Client: I have a minibinder designed against an NlpC/P60 family protein from Enterobacterales. How does it sit?

Target: MNKSEFIERMIGVPWVNRAYTLDECDCWGLVVLYYKHVMNIDIPIIDDYINDYEFAQCFSIVINRWVLANSAVDNAMVVAYYGNKPAHVGIIIGNKVLHSRGKSSATRLDRLTVFERVYTKLEFYQYAES

Starting design: VDLEEQRKEFAELFRFGVENYDKLSPDLRDAITDLLYAFVEFGDSDGSEAAYRVVRRKARRYRRVAREDLLRLLQ

The predicted pose of the binder on its target:
């Protein structure tokens, strides 16, 4: 599936905690789906994620496969923080973020500049397969 | 609609969300963030009525979720 096909398919897909299917997903699930279907990379699903571990705790394990980038490069994962806590993730698509945040929303695109103003910090990561 | 008042409300809500993050339920965190997004779009639209209607809708949801959380804690 190319990038545009994936976005068109996923816009409006409902948020469901711990889901990672094309019919329902959460913020991390959407990142996993994007990499599987667009980048042809199978990101491992960790048991702590499935077992309702807090996102921040799972994040420290997950991030080991990712490399911090200097900017919001296309296809990067953005990590959004409240204070020092990683709270949300999404995928950089040009100057926008494809993300699934919570019950108030479905998968959608929001402008990166909106993210920059509603979170305390953003980091951008590129996936490193090895 | 007063843009400066809305900027003040945005700043207060943002600070509340950051300072109390660990105490807020996931649903309340989501409602706060969703409202913050609407405040940003309202400001970027230079106070358009359409963007303000979104702010009002998200504010109603936020107040409902906050009330539900309060009632749950009083059990």
């Amino acid at each position: 599936m190319n990038k545009s096909e994936f976005i068109e398919r996923m816009i409006g897909v409902p948020w469901v905690n711990r889901a990672y299917t094309l019919d329902e997903c959460d913020c991390w699930g959407l990142v996993v789906l994007y990499y599987k279907h667009v980048m042809n990379i199978d990101i491992p699903i960790i048991d702590d994620y499935i077992n309702d571990y807090e996102f921040a705790q799972c994040f420290s394990i997950v991030i080991n496969r990712w490399v911090l980038a200097n900017s919001a490069v296309d296809n990067a994962m953005v990590v959004a923080y409240y204070g020092n806590k990683p709270a949300h993730v999404g995928i950089i698509i040009g100057n926008k973020v494809l993300h699934s945040r919570g019950k108030s929303s479905a998968t959608r695109l929001d402008r990166l500049t909106v993210f920059e103003r509603v979170y305390t910090k953003l980091e951008f990561y590129q996936y490193a397969e090895s | 609609v007063d843009l400066e008042e809305q900027r003040k409300e945005f700043a207060e809500l943002f600070r509340f969300g950051v300072e109390n993050y660990d105490k807020l339920s996931p649903d309340l965190r989501d409602a706060i963030t969703d409202l913050l997004y609407a405040f940003v779009e309202f400001g970027d639209s230079d106070g358009s009525e359409a963007a303000y209607r979104v702010v009002r809708r998200k504010a109603r949801r936020y107040r409902r979720v906050a009330r539900e959380d309060l009632l749950r804690l009083l059990q």

Consultant: Mostly on its second helix. Binder Y37 lies against a hydrophobic patch formed by target V114, F115, V118 and Y119, while acidic binder residues pair with target R101, K103, R108, R111 and R117. Helix 1 covers the neighboring surface, including target Y82 and K85. All structures and outcomes here come from computational prediction, not from an assay. Each trial builds on the running best, and only improvements carry forward.

Client: Binder Y21, in helix 1, rests against target Y82, K85 and A87. True or false: Y21L makes it a weaker binder.

Consultant: True, it is predicted to become far weaker, with no reliable placement on the target. Leucine is hydrophobic too, but probably cannot cover this surface as the broad aromatic ring does.

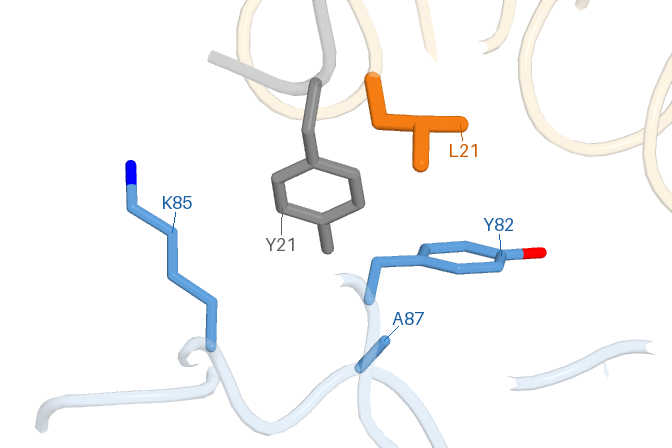
Y21L beside target Y82, K85 and A87, with the old side chain gray, the new one orange and target residues blue. Each close-up shows one of several predicted models, with close polar atoms joined by dashes; the text counts only contacts that most of the models share.

Client: Binder L36 touches target V118, and binder D44 pairs with target R111 and R117. Would ordering L36V and D44Q, together with Y21R, give me a better binder?

Consultant: No, a far worse one is predicted. The binder sits differently, with R21 hydrogen-bonding to the backbone of target S60, V36 against target I46 and I61, and Q44 grazing target I45. No single substitution can be blamed.

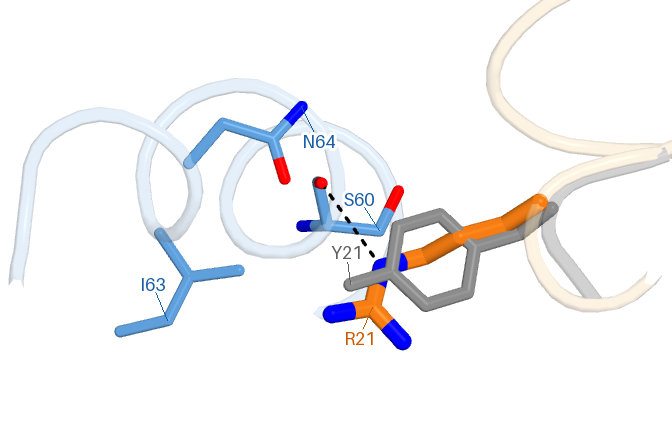
Y21R near target S60, I63 and N64, with the old binder overlaid on the new pose.

Client: Besides covering its patch, binder Y37 touches target H99, R101 and D110 and hydrogen-bonds to Y119. Does combining L36D, Y37S and D44S gain or lose affinity?

Consultant: It loses a great deal of predicted affinity, and no convincing complex emerges. Stripping two hydrophobic side chains and the D44 salt bridges from helix 2 plausibly leaves too little to hold it.

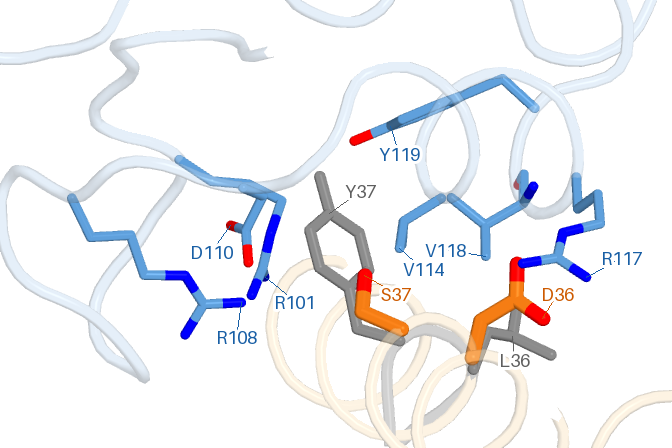
Y37S and L36D overlaid on the earlier pose, near target R101, V114, V118 and Y119.

Client: Binder R61, in helix 3, leans on target S104. What is the expected outcome of R61H?

Consultant: Likely comparable to the running best. Histidine only brushes target S104, which suggests this peripheral contact contributes little.

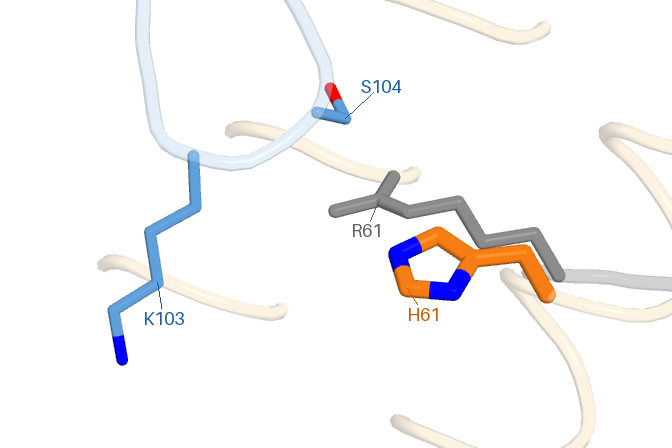
R61H beside target K103 and S104.

Client: Binder V40 sits against target V114 and R117. Does V40P make the binder stickier?

Consultant: No, much less sticky in the prediction, with no dependable binding mode. Proline lacks the backbone hydrogen a helix needs, so it probably distorts helix 2 where it meets the target.

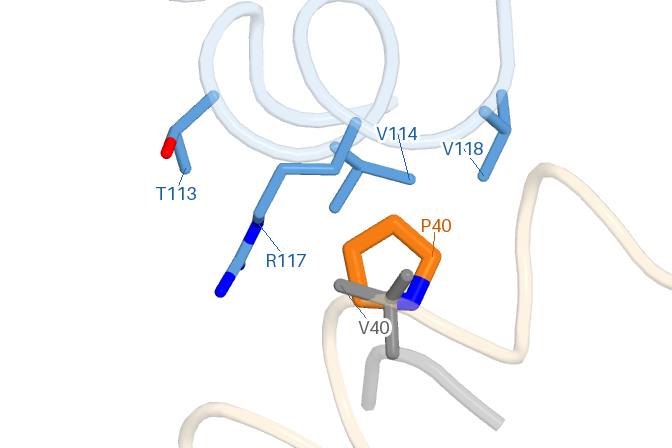
V40P overlaid on the earlier pose, near target V114, R117 and V118.

Client: Is Y37K, replacing the binder's ring on the hydrophobic patch, something I'd regret ordering?

Consultant: Probably; predicted binding gets far worse, and the placement becomes uncertain. Lysine likely loses the ring's broad contact while bringing positive charge near target R101.

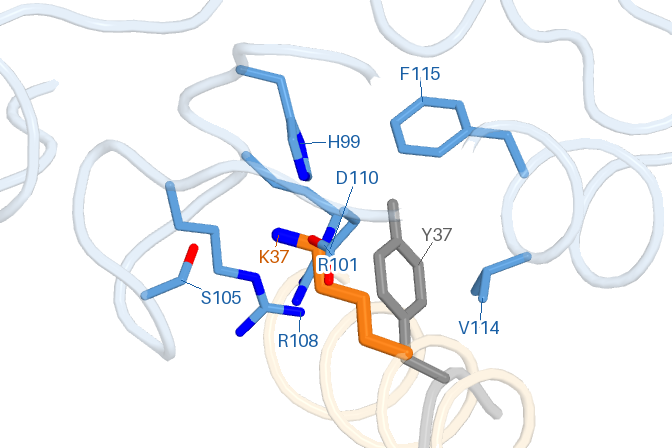
Y37K overlaid on the earlier pose, near target H99, R101, D110 and F115.

Client: Binder D27 pairs with target K103. Binder D30 pairs with target R101 and hydrogen-bonds to the loop at K103 and S104. True or false: D27W and D30Y, with D44Q, weaken binding.

Consultant: True, modelled binding is far weaker, with no trustworthy pose. Removing three acids that face a basic surface is a likely cause, and the bulky rings may also crowd the loop.

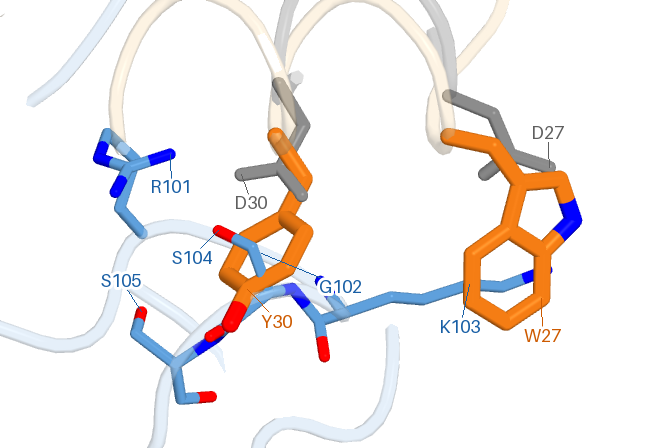
D30Y and D27W overlaid on the earlier pose, along the target loop from R101 to S105.

Client: Binder D34 forms salt bridges with target R101 and R108, and binder E41 with target R111. Would ordering D34W, Y37E and E41W give me a better binder?

Consultant: No, a much worse one is expected, and it finds no clear seat. Rings replace acids and an acid replaces the central ring, which probably mismatches both the charged and hydrophobic regions.

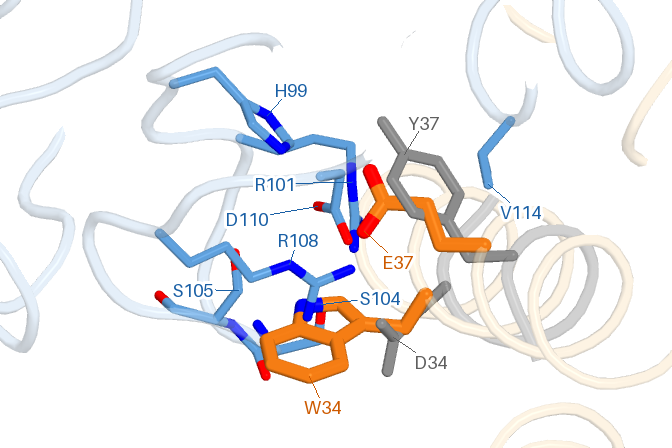
Y37E and D34W overlaid on the earlier pose, near target R101, R108 and D110.

Client: Binder V18 touches target T120, and binder K58 lies near the like-charged target R108. Explain whether V18E and K58A, plus D30E at the loop, gain or lose affinity.

Consultant: They lose predicted affinity. E18 hydrogen-bonds to target T120 and touches G83, while A58 makes no lasting contact. E30 keeps target R101 but drops the bonds to K103 and S104, and binder D34 loses target R108. A poorer fit at the loop may outweigh any relief from repulsion.

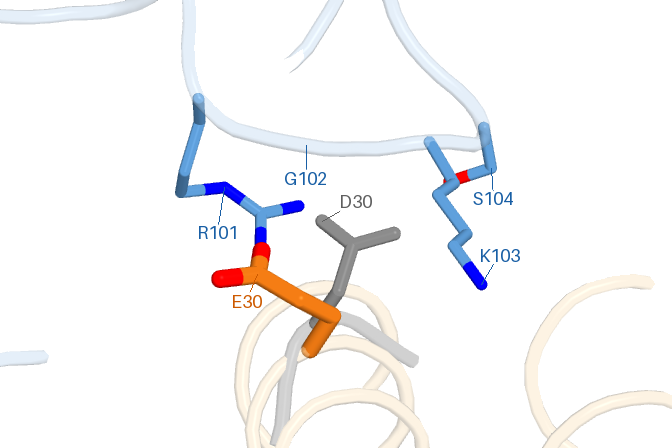
D30E beside target R101, G102, K103 and S104.

Client: What is the expected outcome of D30E alone, at that same target loop?

Consultant: Likely impaired relative to the running best. The salt bridge to target R101 survives, but this residue's hydrogen bonds to the loop disappear. Since the charge is unchanged, glutamate's extra carbon seems to misplace the acid group.

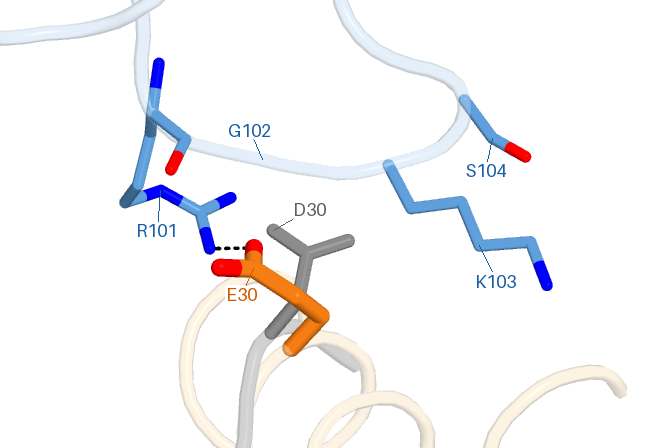
D30E against the target loop from R101 to S104.

Client: Binder Y37, V40 and D44 span the target's hydrophobic patch and its R111 and R117. Do Y37F, V40A and D44G make the binder stickier?

Consultant: No, less sticky, as modelled. F37 keeps the ring contacts but loses the hydrogen bond to target Y119, while A40 and G44 only skim the surface. Binder F10 now reaches target R117, apparently without making up for those losses, whose separate costs are unknown.

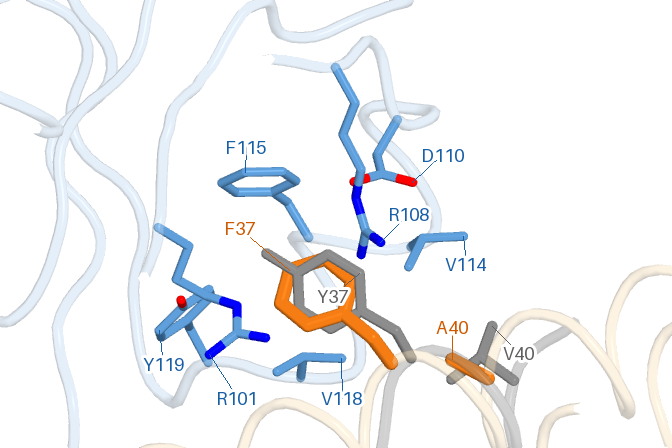
Y37F and V40A beside target V114, F115, V118 and Y119.

Client: Binder T33 hydrogen-bonds to target Y82 and touches R101 and Y119. Would I regret ordering T33W?

Consultant: Probably; computed binding gets far worse. Tryptophan touches those residues and target V118, but the hydrogen bond goes, and binder F14 loses target V118, Y119 and T120. The large ring may wedge that part of helix 1 away.

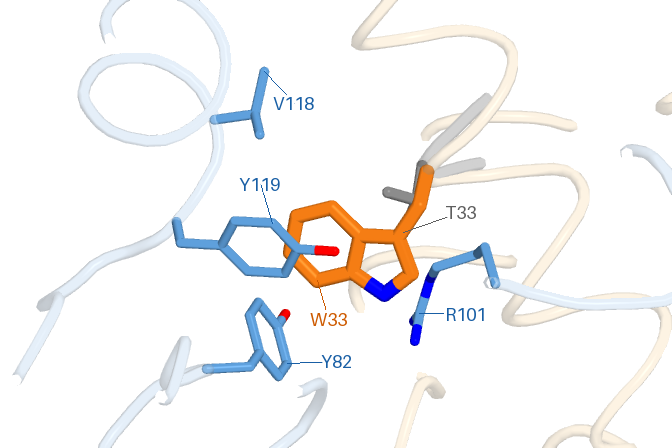
T33W among target Y82, R101, V118 and Y119.

Client: Binder L36 lies against target V118. True or false: L36R makes a weaker binder.

Consultant: True, it is predicted to become weaker. Arginine keeps that contact and hydrogen-bonds to the backbone of target R117 and V118, yet binder F14 again loses its contacts. The new bonds may not repay the disturbance nearby.

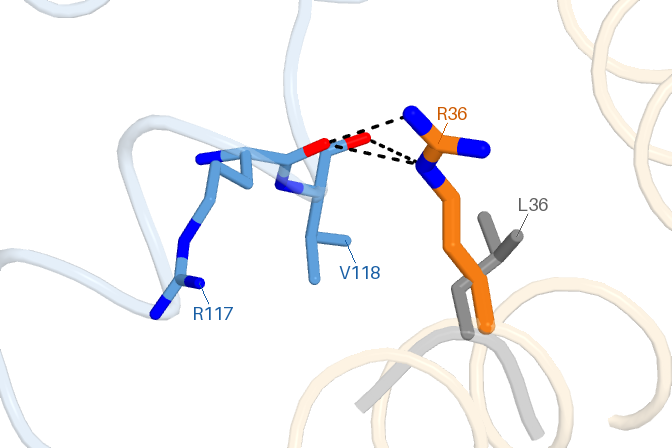
L36R beside target R117 and V118.

Client: Would ordering R61L, where the binder's arginine meets target S104, give me a better binder?

Consultant: No, an equivalent one is predicted, so the starting design remains the running best. Like histidine, leucine hardly reaches target S104, again suggesting a tolerant position.

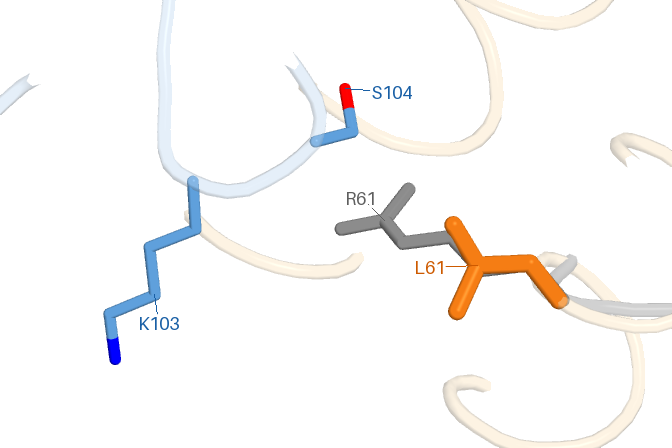
R61L beside target K103 and S104.

Client: Binder F10 grazes target R117 and V118, and binder D22 pairs with target K85. Do F10L and D22E, with Y37E on the patch, gain or lose affinity?

Consultant: They lose predicted affinity heavily, leaving no credible pose. Y37E is not isolated here, but it is the main suspect, since every variant so far without a ring there fares very badly.

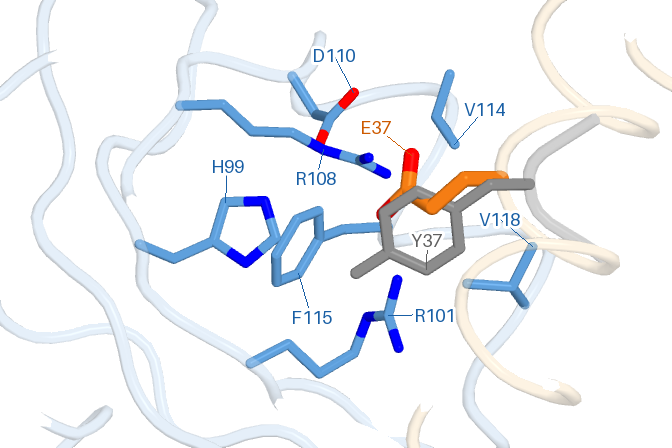
Y37E overlaid on the earlier pose, near target D110, V114, F115 and V118.

Client: Binder F14, in helix 1, covers target V118, Y119 and T120. What is the expected outcome of F14K?

Consultant: Likely improved, and it becomes the running best. Lysine hydrogen-bonds to the backbone of target R117, and binder V18 gains target Y82, although some contacts with target K103 and S104 go. A positive side chain may suit the exposed carbonyls at the end of that target helix.

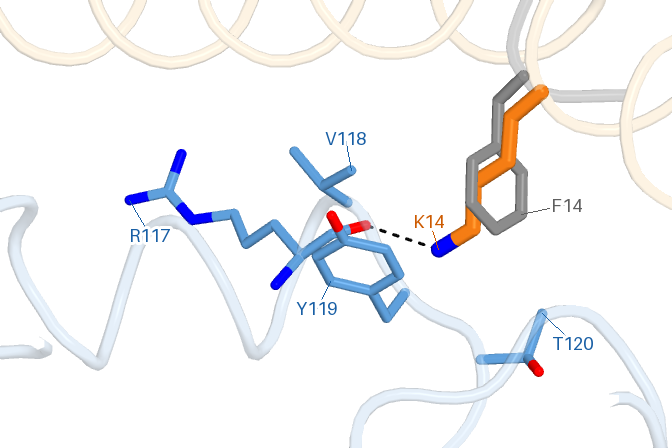
F14K beside target R117, V118, Y119 and T120.

Client: Binder V18 now touches target Y82, while binder D27 and D44 keep their salt bridges. Does adding V18M, D27W and D44G make it stickier?

Consultant: No, it is predicted to be less sticky. M18 meets target G83 and T120, but W27 and G44 hold nothing consistently. Losing their pairings with target K103, R111 and R117 is a plausible cause.

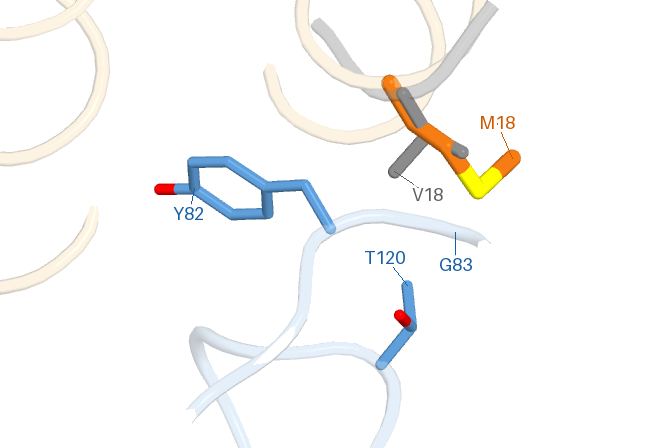
V18M near target Y82, G83 and T120.

Client: Binder Y21 still spans target Y82, K85 and A87, with binder Y37 and V40 around target V114. Would I regret ordering Y21V, Y37F and V40I?

Consultant: Probably; expected binding gets worse. V21 retains only target Y82, and F37 loses target H99, R101, R108 and the Y119 hydrogen bond, though it gains D110 and F115. I40 keeps valine's partners, so I suspect the lost tyrosines.

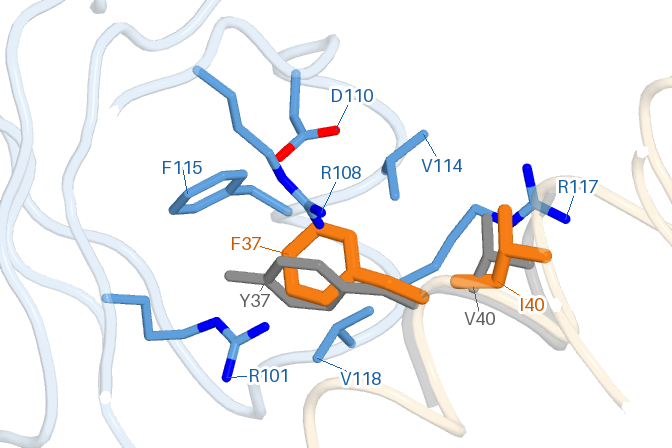
Y37F and V40I beside target V114, F115, R117 and V118.

Client: Binder G17 in helix 1, G43 in helix 2 and D46 in a loop have no stable target contacts. True or false: G17L, G43E and D46G weaken binding.

Consultant: False, predicted binding becomes stronger, and all three are kept. L17 rests on target Y82, E43 forms a salt bridge with target R117, and G46 stays clear of the interface. Binder K14 also gains target T120 and a hydrogen bond to the Y119 backbone. Replacing helical glycines may both add contacts and steady the helices, but the credit belongs to the set.

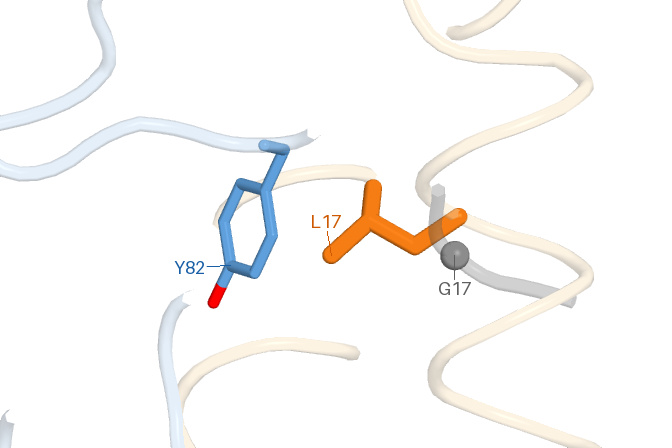
G17L beside target Y82.

Client: Which design comes out best overall?

Consultant: The one carrying F14K, G17L, G43E and D46G. It is predicted to bind far better than the start, with a confidently modelled interface.

Final design: VDLEEQRKEFAELKRFLVENYDKLSPDLRDAITDLLYAFVEFEDSGGSEAAYRVVRRKARRYRRVAREDLLRLLQ

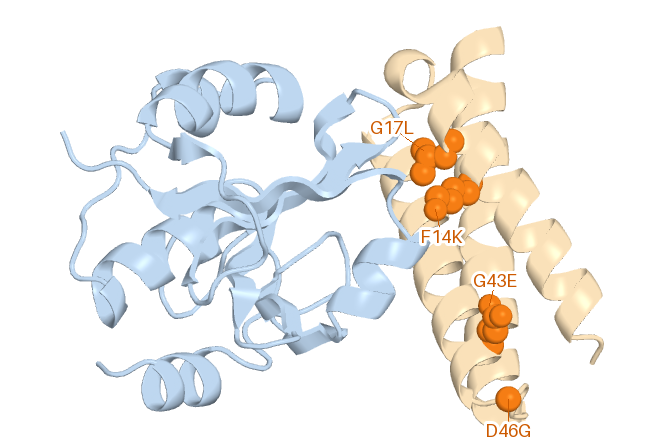
The final complex, with the target pale blue, the binder pale orange and side chains that differ from the start as orange spheres.

Client: What does this target want from a binder?

Consultant: The predictions favor a hydrophobic center bordered by acids. On binder helix 2, that means tyrosine at 37, nonpolar L36 and V40, and a small hydrogen-bonding residue at 33. Around them, binder D27, D30, D34, E41, E43 and D44 meet target K103, R101, R111 and R117, though most were changed only in groups. At 30, aspartate is preferred to glutamate.

On helix 1, they favor lysine at 14 to reach the target backbone, tyrosine at 21 and, as part of a set, leucine at 17 against target Y82. Binder position 61 appears to matter little. They disfavor losing the ring at 21 or 37, proline at 40, tryptophan at 33, arginine at 36, and stripping away the acids that face this basic surface.